Biochemist: How does a binder grip a site made of proline-rich loops and strands that mix greasy and charged side chains? It has to cover nonpolar surface without leaving polar groups unpaired.

The target is an oxidized purine nucleoside triphosphate hydrolase from Chlorophyta: MALPDCLQPKLFTLVLVTDGRRVLLGKKKRGFGEGYFNGFGGKVEAGETIRDAASRELLEEAGIAADSLTHRGTLTFLFDDRPQPWEVHVFHSDSYTGMPTESEEMAPQWFDYDSIPYQQMWADDVFWYPLLLKGSACFRGTFHFVNTHTLVKRDLSEVPCLDGVDYKLC

The starting design is an 85-residue helical minibinder: GDDDDDLDDLSDEELEAKVKAFIKKYEPEFLKLIRAYLKDGSPETSEKLAKFYFKVFIGLEEEVPSYLVEKYMRKEVLDIWKKGQ

Structural biologist: All structures and binding outcomes here are computed, not measured. Each mutant of the binder is compared with the template, the best design so far.

Biochemist: What happens with F54K/L78M?

Structural biologist: Binder F54, in helix 2, lies against target L7, Q84 and P85, while binder L78, in helix 3, touches target L3. The modelled interaction gets weaker. K54 hydrogen-bonds to the target backbone at F79 and R82, and M78 adds target L7, but the binder shifts and helix 2 leaves target C6 and partly releases L7. The new bonds probably fail to repay that packing.

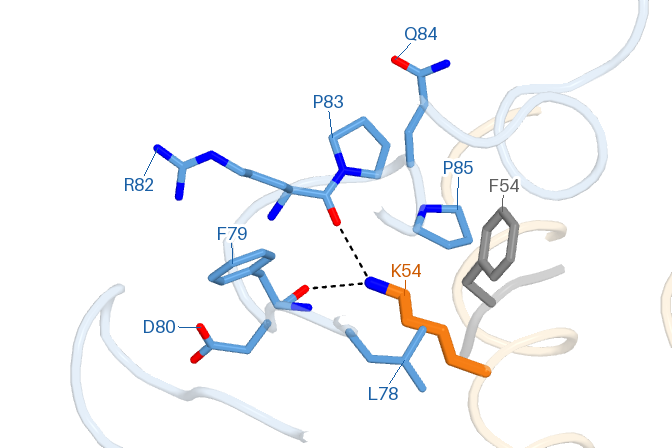
F54K near target F79, R82 and P85, with the old side chain gray, the new one orange and target residues blue. Each close-up shows one of several predicted models, with close polar atoms joined by dashes; the text follows the consensus of the predictions, so the two can differ.

Biochemist: And Y37V/L78F?

Structural biologist: Y37, in binder helix 1, rests on target P4, and binder L78 on target L3. The predicted loss is large, leaving no reliable binding arrangement. Valine may be too short to cover the proline, but the two mutations cannot be separated.

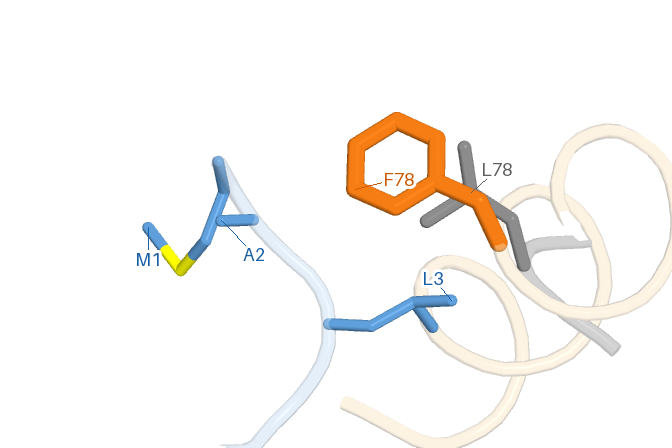
L78F beside target M1, A2 and L3.

Biochemist: What about S46I/R74E/L78Y?

Structural biologist: Binder S46 touches target C6, and binder L78 target L3. R74, in helix 3, hydrogen-bonds to target Q8 and the L7 backbone. The modelled interaction gets much weaker, with no trustworthy placement. One possible cause is that glutamate cannot donate arginine's hydrogen bonds.

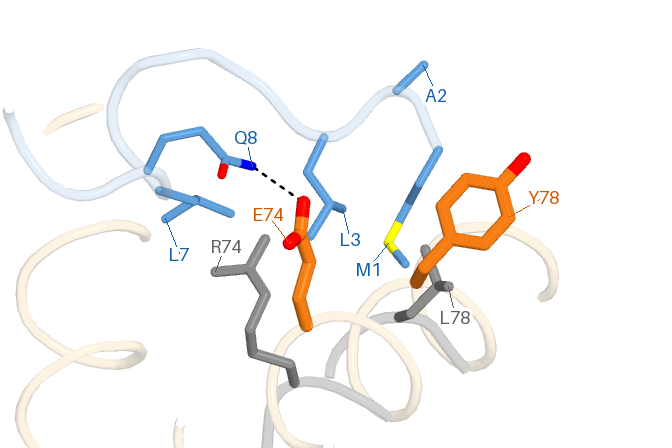
R74E and L78Y near target L3, L7 and Q8.

Biochemist: How does S46W/A50M/R74L fare?

Structural biologist: Binder S46 and A50 both meet target C6, and R74 makes those same hydrogen bonds. A large predicted loss follows, and the docking is uncertain. Leucine offers no side-chain donor either, and two enlarged residues may crowd the cysteine.

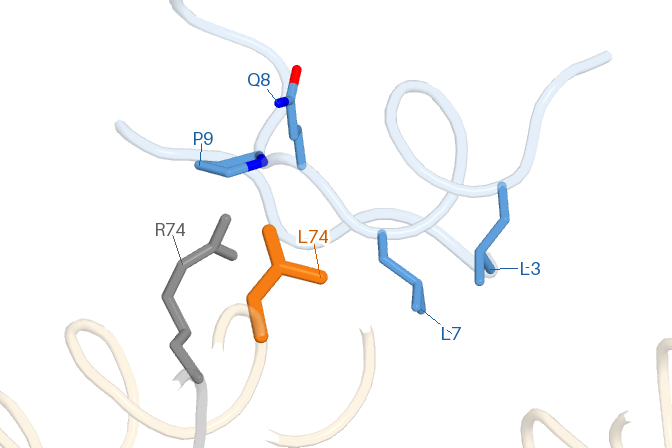
R74L near target L7 and Q8.

Biochemist: What does K51R/E61L do?

Structural biologist: In binder helix 2, K51 leans on target P83 and E61 hydrogen-bonds to target H144. The modelled interaction gets stronger, so this becomes the template. The binder shifts: R51 keeps target P83, L61 settles on target T76, and S46 leaves target C6. Leucine may suit the strands because it is easier to bury than a carboxylate, though arginine could contribute too.

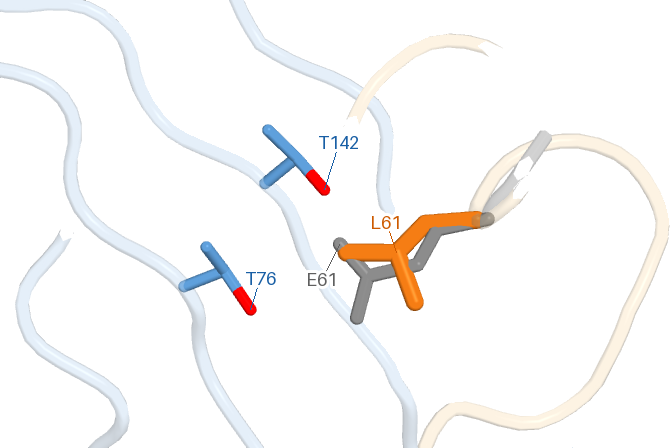
E61L near target T76 and T142, with the old binder laid onto the new pose.

Biochemist: And D3E/D8E/Y37H?

Structural biologist: The aspartates sit in the binder's opening loop without lasting target contacts, while Y37 began on target P4. This brings a large predicted loss and no dependable complex. The loop keeps its charge, so I suspect the smaller, more polar histidine.

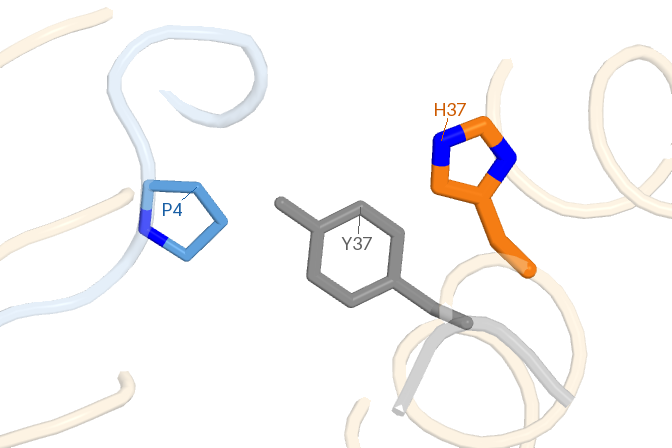
Y37H by target P4, with the mutant laid onto the template's pose.

Biochemist: What about D2N/F54T?

Structural biologist: Binder D2 has no regular partner, but F54 now spans target L7, Q8, P9, Q84 and P85. The modelled interaction gets far weaker. No convincing arrangement emerges, so there are no new contacts to explain it.

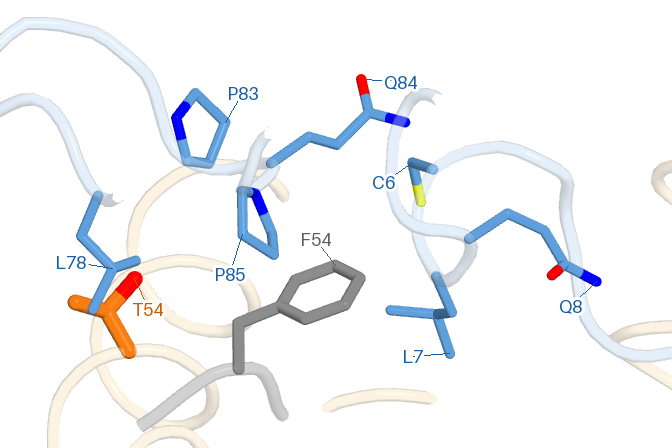
F54T near target L7, P83, Q84 and P85, with the mutant laid onto the template's pose.

Biochemist: And R51G/V64M?

Structural biologist: Binder R51 lies on target P83, and the backbone of loop residue V64 hydrogen-bonds to target R140. The result is a predicted loss. The binder docks differently, G51 only grazes the proline, and M64 holds no contact. Glycine removes packing surface and may also loosen the helix.

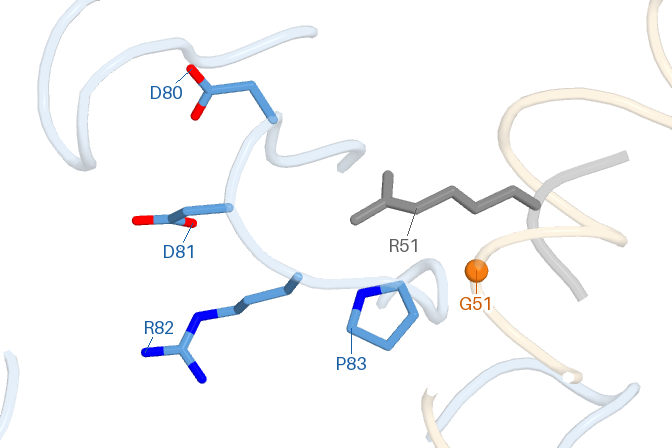
R51G beside target D80, D81, R82 and P83.

Biochemist: What comes of D3T/D5T/Q85Y?

Structural biologist: Neither binder aspartate holds the target, while terminal Q85 touches target M1. The predicted loss is large. None of the new residues keeps a contact, and as the binder shifts, W81 leaves target L3 and Y37 gains target C6. Poorer coverage of the target's N-terminus may contribute, but hardly explains the size.

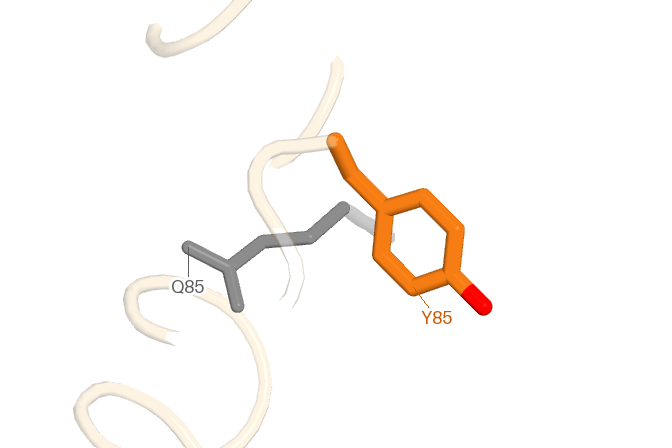
Q85Y, with the old binder laid onto the new pose and no target residue close enough to draw.

Biochemist: How about D2N/E16K/F54T?

Structural biologist: Binder D2 and E16, the latter in helix 1, lack steady partners, and F54 bridges the target's N-terminal and P83 loops. Here there is a predicted gain, giving a new template. T54 hydrogen-bonds to the target P83 backbone. In the shifted complex, binder A50 also meets P83 and binder Y37 and L49 reach target C6, while binder V77 and L78 release target L3 and M1, respectively.

Only E16K distinguishes this from D2N/F54T, yet K16, like N2, makes no steady contact. The charge reversal may act indirectly, but the contacts don't explain the difference.

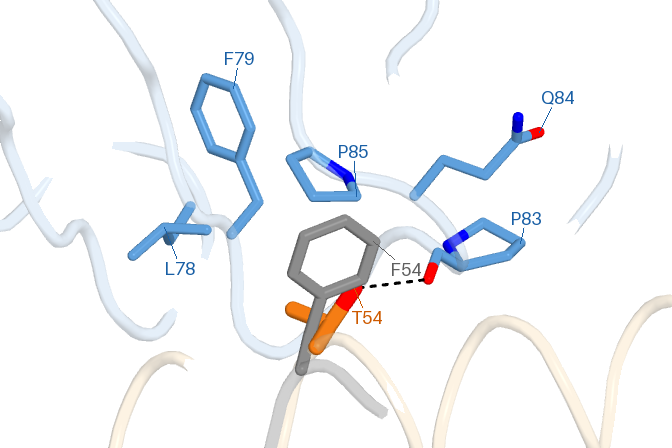
F54T near target P83, Q84 and P85, with the old binder laid onto the new pose.

Biochemist: What happens with L49I/R51E/L78F?

Structural biologist: Binder L49 covers target C6 and L7, R51 meets target P83 through packing and a backbone hydrogen bond, and binder L78 touches target L3. The modelled interaction gets weaker. I49 and F78 keep those partners, but E51 scarcely reaches the proline. Despite extra packing at target L7 and Q8, binder L61 and S66 lose contacts on the strands. Nearby target D80 and D81 may repel the glutamate.

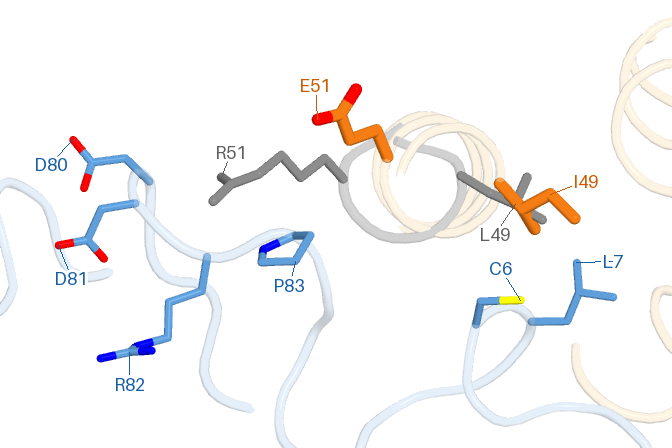
L49I and R51E near target C6, L7, D80, D81 and P83.

Biochemist: And F57Y/M73Y/W81Y?

Structural biologist: Binder F57, in helix 2, rests on target L78. In helix 3, M73 has no steady partner and W81 covers target L3 and P4. The modelled interaction gets stronger, and this mutant is carried forward. Y57 adds target P85, Y81 retains both contacts, and Y73 stays unengaged. Binder R74 regains the target L7 backbone, although contacts to target C6, T76 and T142 lapse. Rings pack well on proline, which may help, but no single mutation can be credited.

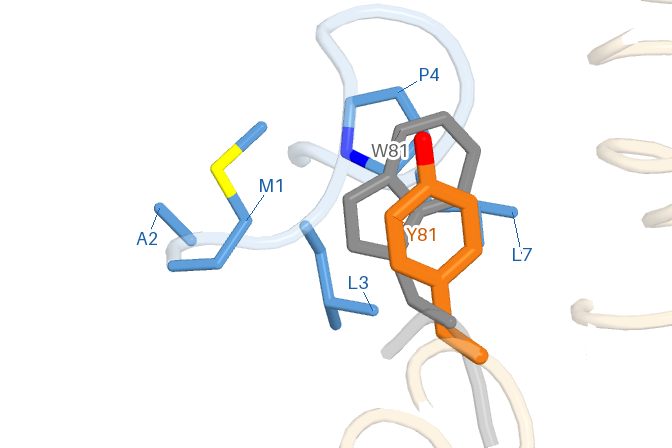
W81Y beside target L3, P4 and L7.

Biochemist: What about G1S/D3N/G84A?

Structural biologist: These residues, near the binder's ends, have no lasting target contacts. The modelled interaction is essentially unchanged, and the template stays. Their replacements find no partners either.

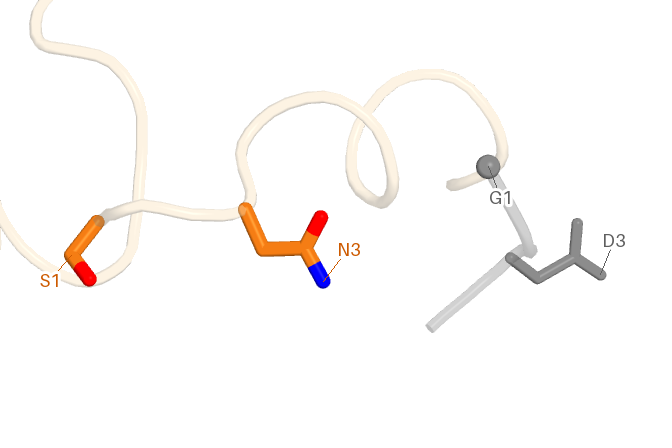
G1S and D3N, with the old binder laid onto the new pose and no target residue close enough to draw.

Biochemist: How does Y37I/E70M/K82R fare?

Structural biologist: Binder Y37 covers target P4 and C6, E70 in helix 3 forms a salt bridge with target R140, and K82 brushes target M1. A predicted loss results. I37 only skims target C6, M70 skims target R140 and T142, and R82 behaves like the lysine. Binder L49 recovers target C6, apparently too little to replace a ring and a charge pair.

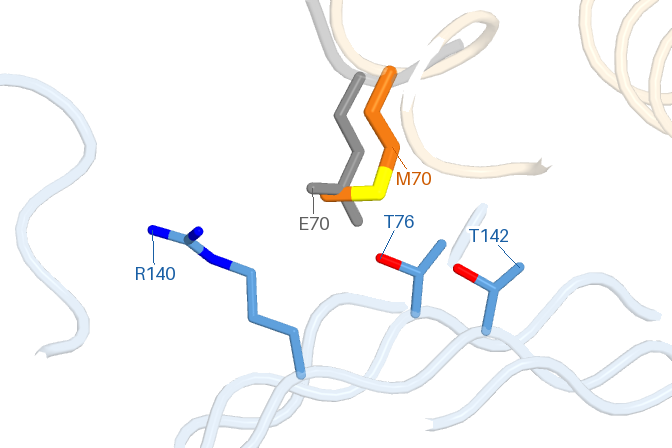
E70M near target T76, R140 and T142.

Biochemist: And G1S/D3N/D79K?

Structural biologist: Binder D79, in helix 3, is as unengaged as G1 and D3. There is no appreciable predicted change. The new residues also lack contacts, and this charge reversal seems tolerated.

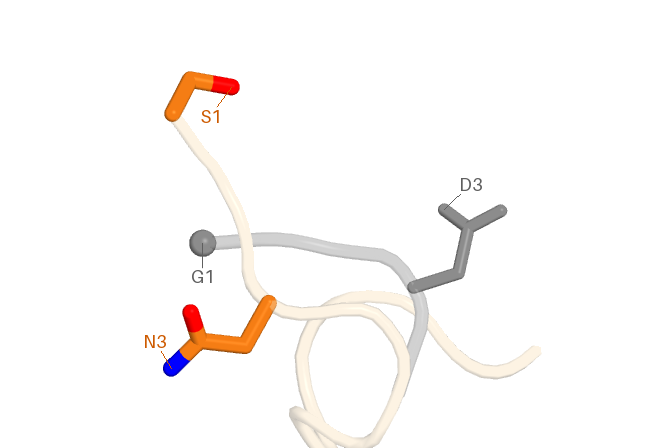
G1S and D3N, with the old binder laid onto the new pose and no target residue near enough to show.

Biochemist: What does A50K/R51K/Y81W do?

Structural biologist: Binder A50 and R51 both lie on target P83, and Y81 on target L3 and P4. The modelled interaction gets much weaker. Both lysines touch the proline, K51 with a backbone hydrogen bond, and K50 adds target C6. W81 trades target L3 for C6 and L7. Meanwhile binder Y37 loses target P4, S46 loses C6, and R74 its L7 bond. Since K51 and W81 were in the starting design, I suspect crowding by K50, though it is not isolated.

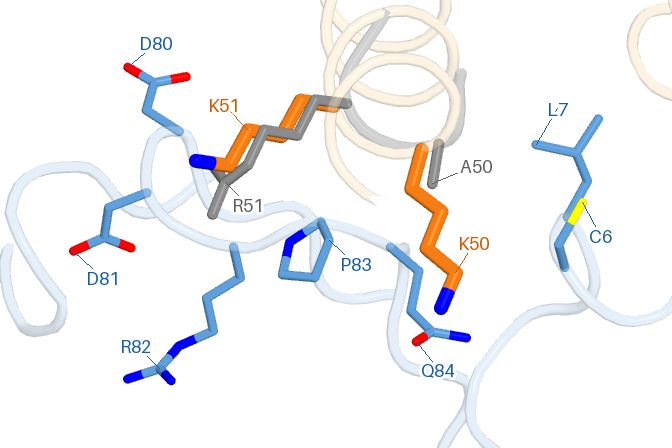
A50K and R51K near target C6, D80, D81 and P83.

Biochemist: And G1S/D3N alone?

Structural biologist: Neither binder residue engages the target. The modelled interaction holds about level, and S1 and N3 remain without partners, so the template stands.

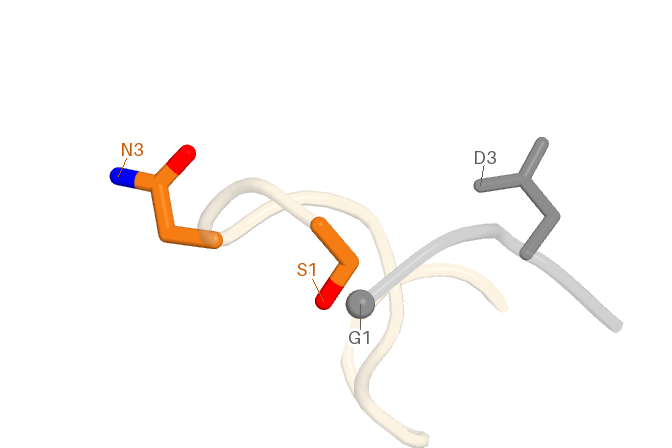
G1S and D3N, with no target residue close enough to draw.

Biochemist: Which design is best overall?

Structural biologist: The one carrying D2N/E16K/K51R/F54T/F57Y/E61L/M73Y/W81Y, a large predicted gain over the start, with a confidently modelled interface.

Its sequence is: GNDDDDLDDLSDEELKAKVKAFIKKYEPEFLKLIRAYLKDGSPETSEKLARFYTKVYIGLLEEVPSYLVEKYYRKEVLDIYKKGQ

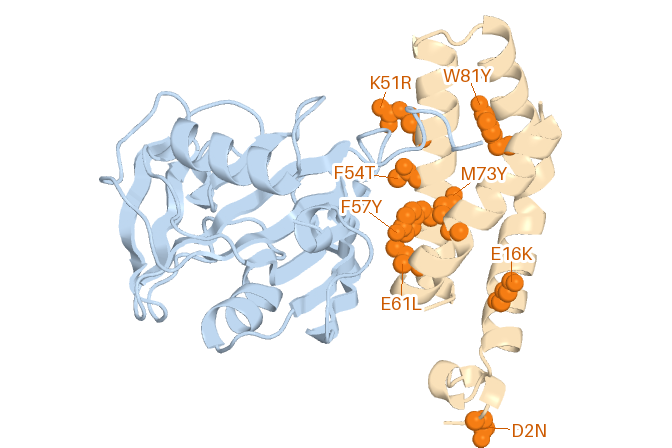
The final complex, with the target pale blue, the binder pale orange and side chains that differ from the start as orange spheres.

Biochemist: So what does this target want?

Structural biologist: The predictions favor covering three patches. On the target's N-terminal segment, they favor binder rings at 37, 53 and 81, leucines at 49 and 78, and R74 donating hydrogen bonds. At the target's P83 loop, they favor a small binder residue at 50, arginine at 51, tyrosine at 57, and T54 bonding to the backbone, though that threonine gains only alongside K16. On the strands, binder I58 and L61 cover target L78, binder S66 bonds to target D155, and binder E70 pairs with target R140.

They disfavor shrinking binder Y37, replacing R74 or E70, adding bulk at 50, and putting glycine or an acid at 51. Those mutations all came with others, so the warnings are inferences.